Client: I have a target and a starting binder, an 82-residue minibinder. The target is Golgi-associated plant pathogenesis-related protein 1-like, from Haliotis, and the sequence may be only one domain of it.
Target sequence: MGTFVDEVVQCHNLVRTKHGVKELKLNADLTAHAQKWADKLASSGKFEHSNCDFRGENVGENIAMAWKPGGQTLSGKEACDMWYSEISKYDYNKAGFSSGTGHFTQMVWKGSNELGVGIAKGDDGKIYVVANYLPPGNYTGQFQDNVFPPK
Starting binder sequence: VKEPEDADMIIELGNRYFNEKGEKKYAFIFIFVIPRGNGRGIAKVIVIDDDVPEPEEEEIDIENPESSPLSIVRQVAKNLRQ
Where does the binder sit?

Consultant: Its first strand lies along the target strand Gly60 to Trp67, and the two exchange backbone hydrogen bonds. The same strand reaches the target's His103, Phe97 and the loop from Pro136 to Thr140. The binder's second strand covers Phe47 and His49, and its helix faces the target helices around Met82 and Lys89. The structures and the binding effects discussed here are all computed; none has been measured.

Client: The first candidate has one substitution, leucine 13 to proline, in the middle of the binder's first strand. What happens?

Consultant: Predicted binding is unchanged, so the template stays as it is. Leu13 packs on the target's Ala64, Met82 and His103, whereas Pro13 keeps only His103. Small gains elsewhere, including a hydrogen bond from the binder's Tyr26 to the backbone of Ser50, may offset that loss.

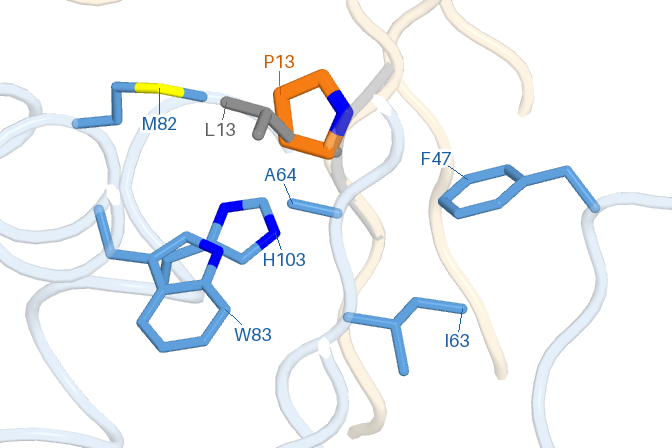
Leucine 13 to proline, with the old side chain gray, the new one orange and target residues including Ala64, Met82 and His103 blue. In every panel, a dashed line is a polar contact in that particular model; the text goes by what most predictions agree on, which may be fewer bonds.

Client: The next candidate combines four substitutions: glutamate 3 to valine, isoleucine 11 to aspartate, glycine 14 to asparagine and phenylalanine 18 to leucine. How does it fare?

Consultant: Together they are predicted to be strongly deleterious, and none is kept. In the template, Glu3 forms a salt bridge with the target's Lys126, Ile11 packs on Met82, Gly14 makes backbone hydrogen bonds to Ile63 and His103, and Phe18 packs on Asn58, Pro136 and Tyr139. For the candidate, the model can't place the binder reliably, so there are no new contacts to compare. The loss can't be assigned to any one of the four.

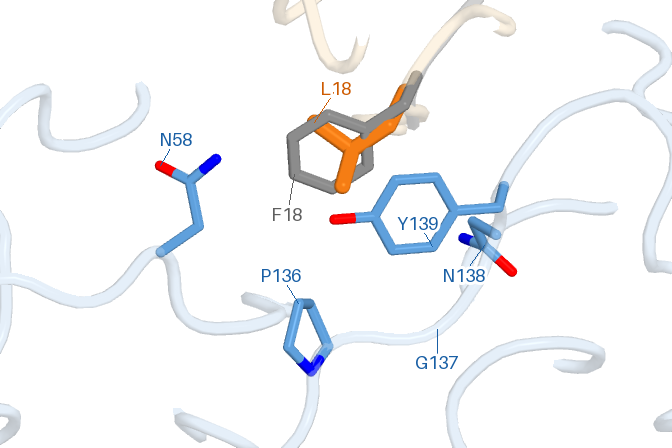
Phenylalanine 18 to leucine, near the target's Asn58, Pro136, Gly137, Asn138 and Tyr139.

Client: What about glutamate 20 to aspartate, in the loop after the first strand?

Consultant: This substitution is predicted to be neutral, and Glu20 stays. Glu20 packs on the target's Thr140, while Asp20 only grazes it. The charge is the same and the side chain is shorter, which probably explains the thinner contact; little seems to depend on it.

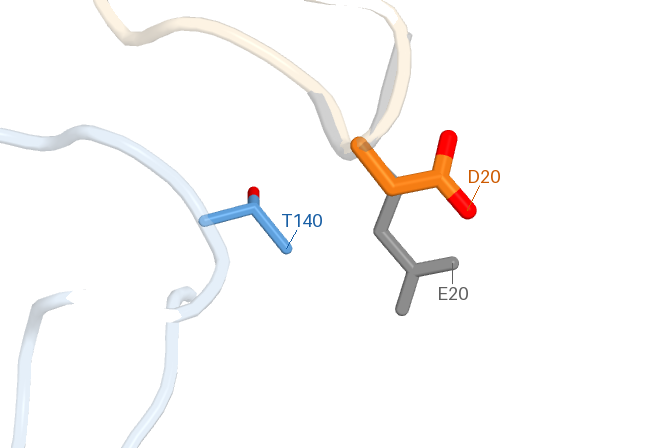
Glutamate 20 to aspartate, beside the target's Thr140.

Client: Now isoleucine 10 to histidine, early in the first strand. Ile10 packs on the target's Met65 and Trp67. Does the change matter?

Consultant: Predicted binding is improved, and His10 enters the template. His10 keeps both the backbone pairing with Trp67 and the packing on its side chain, but gives up Met65. Elsewhere, the binder's Leu70 now packs on Asp81 and Met82, while Ile11 and Leu13 lose their contact with Met82. These contacts don't clearly explain the gain.

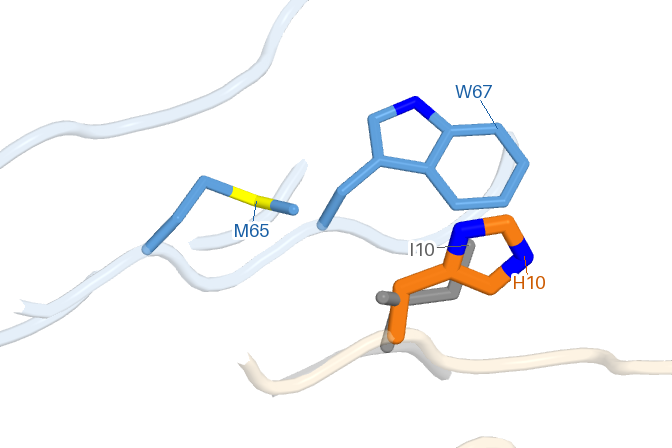
Isoleucine 10 to histidine, against the target's Met65 and Trp67.

Client: With His10 in place, consider alanine 27 to arginine, in the second strand.

Consultant: It makes no difference to predicted binding, and Ala27 remains. Ala27 packs on the target's Phe97 and Ser99; Arg27 packs on Gly100 instead. The binder's Asn15 and Tyr17 also lose their packing on Phe97. The contacts move without showing why the result holds level.

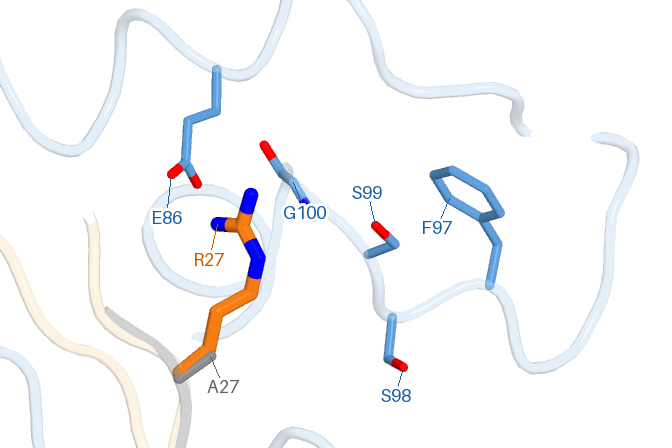
Alanine 27 to arginine, near the target's Phe97, Ser99 and Gly100.

Client: The next candidate carries aspartate 8 to threonine, asparagine 19 to aspartate, phenylalanine 28 to tyrosine and alanine 77 to isoleucine. What is the verdict?

Consultant: The set is predicted to be beneficial, and all four substitutions join His10 in the template. Positions 8 and 19 barely meet the target before or after. Phe28 packs on Phe47 and His49; Tyr28 keeps both, adds Glu48 and hydrogen-bonds to the backbone of His49. In the helix, Ala77 packs on Ser85, while Ile77 reaches Glu86 and Lys89. The larger side chain at 77 and the new hydroxyl at 28 are plausible contributors, but the four were not separated.

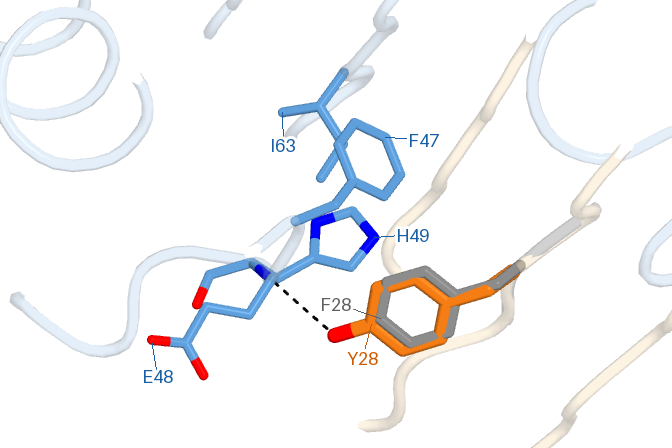
Phenylalanine 28 to tyrosine, over the target's Phe47, Glu48 and His49.

Client: From that template, try threonine 8 to valine, leucine 13 to methionine, asparagine 15 to serine and tyrosine 28 to arginine.

Consultant: Predicted binding doesn't change, and none of these is carried forward. Val8 still only brushes the target's Lys68 and Pro69. Met13 trades Ala64 for Met82 and keeps His103. Ser15 loses the packing on Phe97 and the side-chain hydrogen bond to His103, but its backbone now bonds to His103 as well as His49. Arg28 packs on Phe47 and His49 and hydrogen-bonds to the backbone of Phe47. Most losses are matched by replacements, which may be why the result is level.

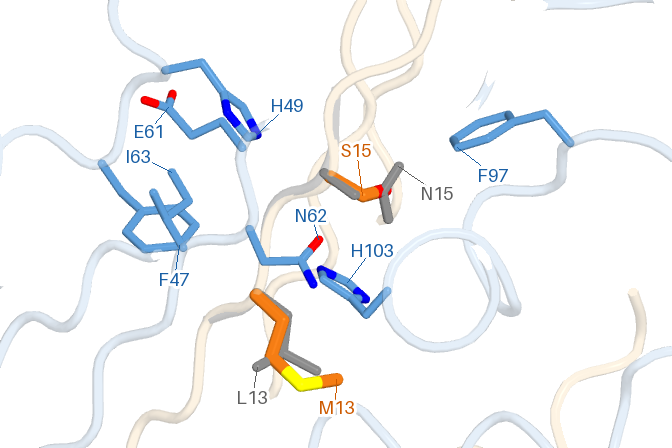
Asparagine 15 to serine and leucine 13 to methionine, around the target's His49, Phe97 and His103.

Client: And phenylalanine 18 to histidine alone, near the end of the first strand?

Consultant: It is predicted to be neutral, so Phe18 stays. His18 still packs on the target's Pro136 and Tyr139 and keeps the backbone bonds to Asn138 and Thr140. Its side chain adds hydrogen bonds to Asn58 and to the backbone of Gly137. Histidine is also aromatic, though more polar, which probably lets it stand in for phenylalanine here.

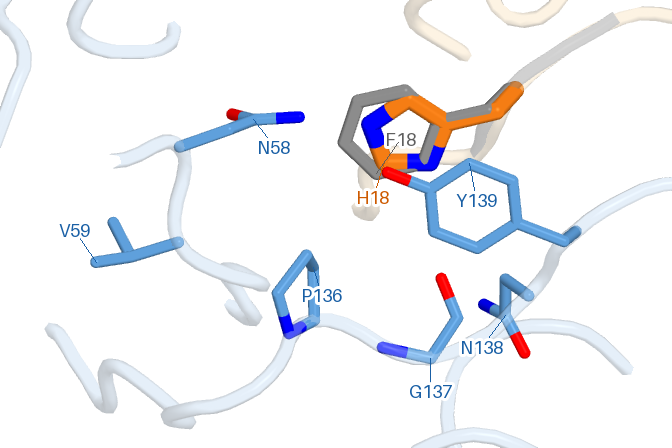
Phenylalanine 18 to histidine, beside the target's Asn58, Pro136, Gly137 and Tyr139.

Client: Next come histidine 10 to threonine, asparagine 15 to serine, tyrosine 28 to phenylalanine and arginine 81 to lysine.

Consultant: The template is retained, because predicted binding is unchanged. Thr10 packs on the target's Met65 rather than Trp67 but keeps the backbone pairing. Ser15 again gives up Phe97 while its backbone bonds to both His49 and His103. Phe28 loses the hydrogen bond to the backbone of His49 yet keeps all its packing. Lys81 has no steady contact, and Arg81 had hardly any. With four changes at once, small effects could cancel.

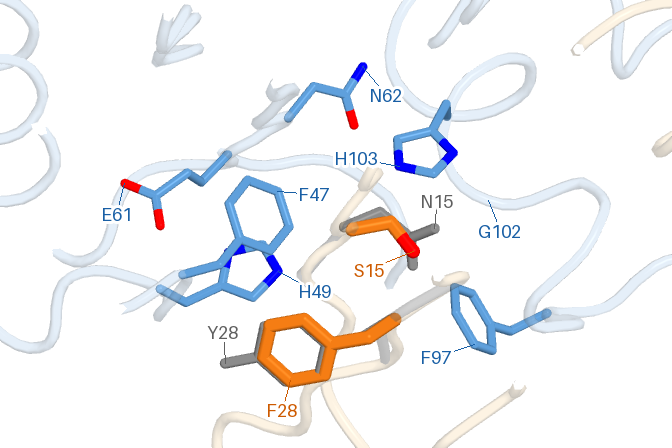
Asparagine 15 to serine and tyrosine 28 to phenylalanine, near the target's Phe47, His49, Phe97 and His103.

Client: What does arginine 81 to histidine do, in the tail after the helix?

Consultant: It is predicted to be neutral, and Arg81 stays. Arg81 only brushes the target's Lys89, and His81 makes no steady contact at all. A side chain with so little to lose probably matters little.

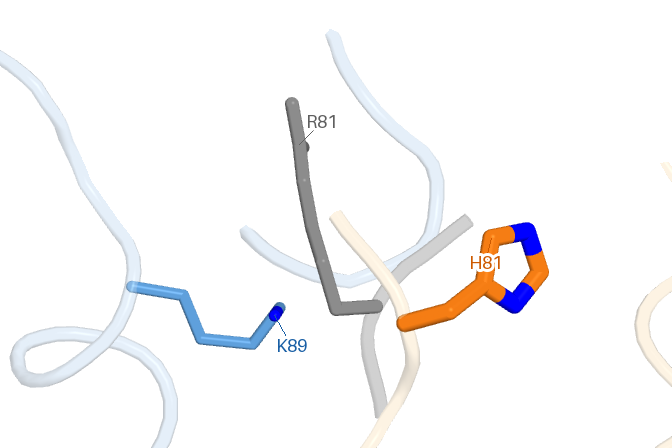
Arginine 81 to histidine, near the target's Lys89.

Client: Now a group: arginine 16 to proline, tyrosine 17 to histidine, glutamate 20 to arginine and aspartate 49 to glutamate.

Consultant: Predicted binding is reduced, and all four are dropped. Arg16 forms a salt bridge with the target's Glu61, hydrogen-bonds to Ser50 and the backbone of Val59, and pairs through its own backbone with Glu61 and Asn138. Pro16 keeps none of those bonds and merely packs on His49 and Glu61. His17 and Arg20 preserve the packing of the residues they replace, and Glu49 gains a hydrogen bond to Ser99. Proline's inability to donate a backbone hydrogen bond is a likely factor, though the group doesn't isolate it.

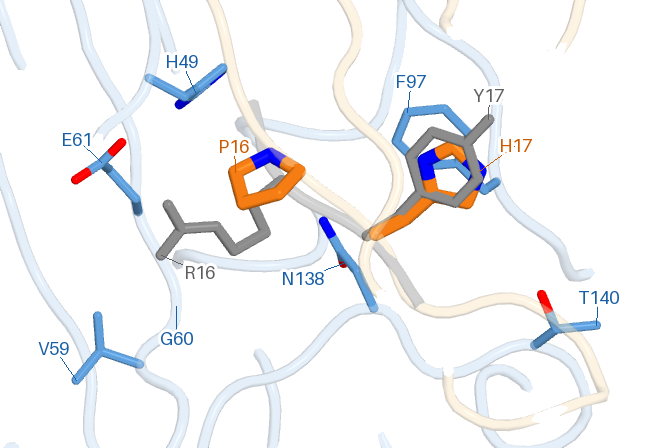
Arginine 16 to proline and tyrosine 17 to histidine, near the target's His49, Val59, Glu61, Phe97 and Asn138.

Client: Consider histidine 10 to isoleucine, glutamate 12 to leucine, tyrosine 28 to phenylalanine and isoleucine 77 to leucine.

Consultant: Predicted binding is level with the template, which is kept. Ile10 regains Met65 alongside Trp67. Leu12 holds the same packing on Phe47 and Met65, with the same backbone pairing, as Glu12. Phe28 loses Glu48 and the hydrogen bond to the backbone of His49, while Leu77 adds Ser85 to Glu86 and Lys89. The gains and losses may balance, but the separate contributions are unknown.

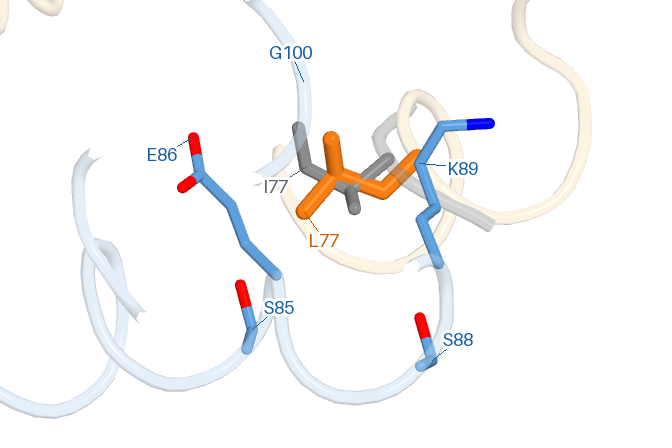
Isoleucine 77 to leucine, against the target's Ser85, Glu86 and Lys89.

Client: How about histidine 10 to tyrosine, arginine 16 to tyrosine, tyrosine 17 to tryptophan and leucine 80 to isoleucine?

Consultant: The combination is predicted to be neutral, so the template stands. Tyr10 packs on the target's Met65, Trp67 and Lys126. Tyr16 loses the salt bridge and backbone pairing with Glu61, but packs on His49, Val59, Gly60 and Glu61 and keeps hydrogen bonds to Val59 and Asn138. Trp17 holds the same contacts as Tyr17, and Ile80 adds packing on Lys89. The broad aromatic surfaces at 10 and 16 may compensate for the lost charge pairing.

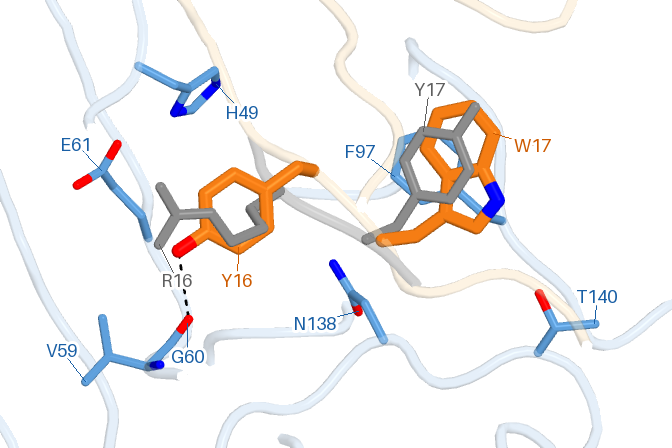
Arginine 16 to tyrosine and tyrosine 17 to tryptophan, near the target's His49, Val59, Glu61, Phe97 and Asn138.

Client: And leucine 70 to lysine, at the start of the helix?

Consultant: There is no change in predicted binding, and Leu70 stays. Leu70 packs on the target's Asp81 and Met82. Lys70 forms a salt bridge with Asp81 but loses Met82 and sits close to Lys77, which is also positive. The attraction and the repulsion plausibly offset each other.

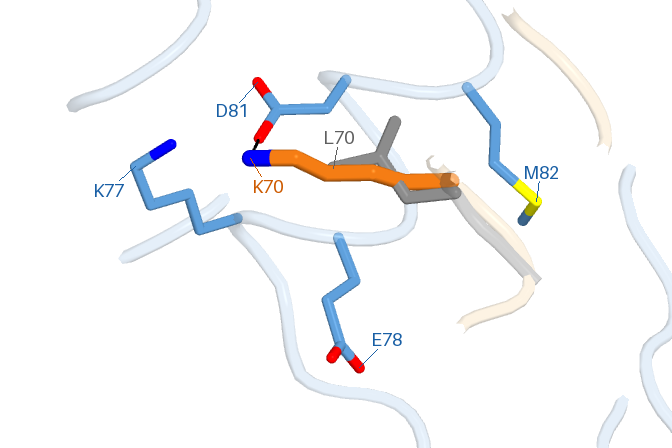
Leucine 70 to lysine, among the target's Lys77, Asp81 and Met82.

Client: Then leucine 13 to isoleucine, arginine 16 to histidine, phenylalanine 18 to arginine and proline 69 to leucine.

Consultant: Together they are predicted to be deleterious, and the template is unchanged. Ile13 adds Trp83 to Ala64 and His103, and Leu69 gains Ala66 and Met82. His16 keeps most of the hydrogen bonds but loses the salt bridge with Glu61. Arg18 keeps its backbone bonds and Tyr139, but loses the packing on Asn58 and Pro136. Replacing an aromatic ring with a charged chain at 18 may contribute, though the candidate can't confirm it.

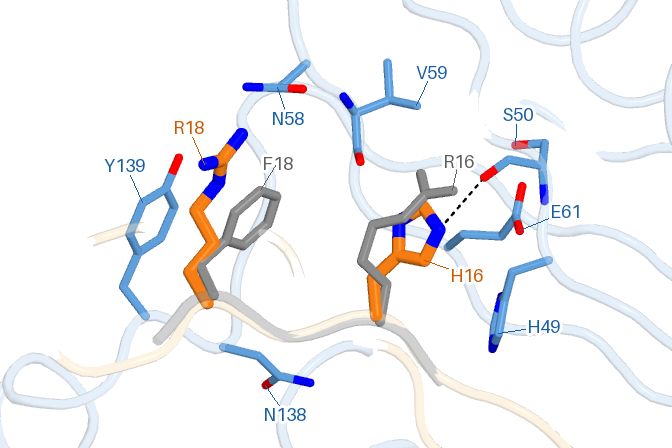
Arginine 16 to histidine and phenylalanine 18 to arginine, near the target's Ser50, Asn58, Glu61 and Tyr139.

Client: What about arginine 81 to alanine?

Consultant: Predicted binding is unchanged, and Arg81 is retained. Ala81 packs on the target's Lys89, which Arg81 only brushes. Elsewhere, Asp49 gains a hydrogen bond to Ser99, while Asn15 loses its side-chain bond to His103 and Ile77 loses Lys89. These mixed shifts don't point to a single cause.

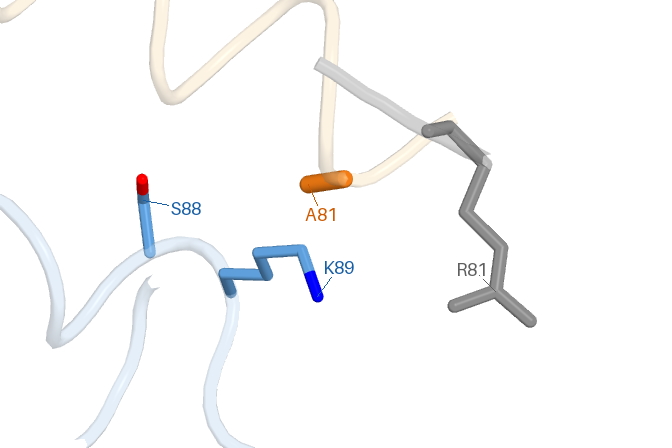
Arginine 81 to alanine, with the old binder laid onto the new pose beside the target's Ser88 and Lys89.

Client: Which design is the overall best?

Consultant: It is the template carrying Thr8, His10, Asp19, Tyr28 and Ile77. Its predicted binding is far better than the starting design's, and its modelled interface is confident.
Final binder sequence: VKEPEDATMHIELGNRYFDEKGEKKYAYIFIFVIPRGNGRGIAKVIVIDDDVPEPEEEEIDIENPESSPLSIVRQVIKNLRQ

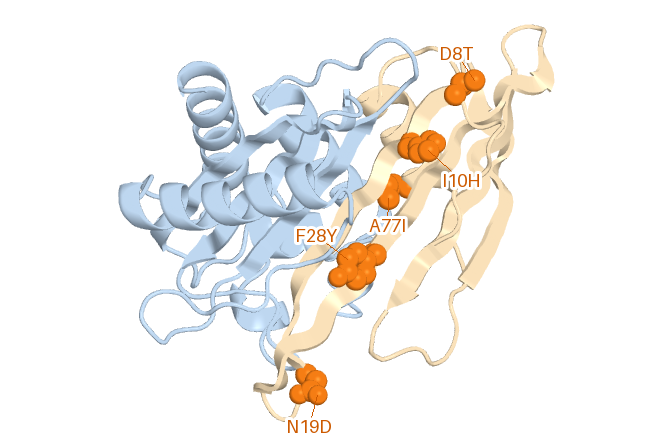
The whole final complex, with the target pale blue, the binder pale orange and the side chains that differ from the start shown as orange spheres.

Client: So what does this target want from a binder?

Consultant: The predictions favor a first strand that pairs with the target's Ile63, Met65 and Trp67. Position 10 tolerates several side chains; histidine helps when introduced alone, yet isoleucine, threonine and tyrosine hold level in combinations. At 16, arginine offers the fullest set of polar contacts, with tyrosine a possible alternative. Proline and histidine there appear only in groups that lose.

At 18, an aromatic side chain suits Pro136 and Tyr139: phenylalanine and histidine are equivalent, while leucine and arginine occur only in losing groups. Tyrosine at 28 and a larger aliphatic residue at 77 belong to a winning group, though neither is proven alone, and phenylalanine at 28 and leucine at 77 also appear in level groups. Positions 20 and 81 offer little leverage. It seems wise to avoid disturbing Glu3, Ile11, Gly14 and Phe18 all at once, since that group brings the largest predicted loss, with its cause unresolved.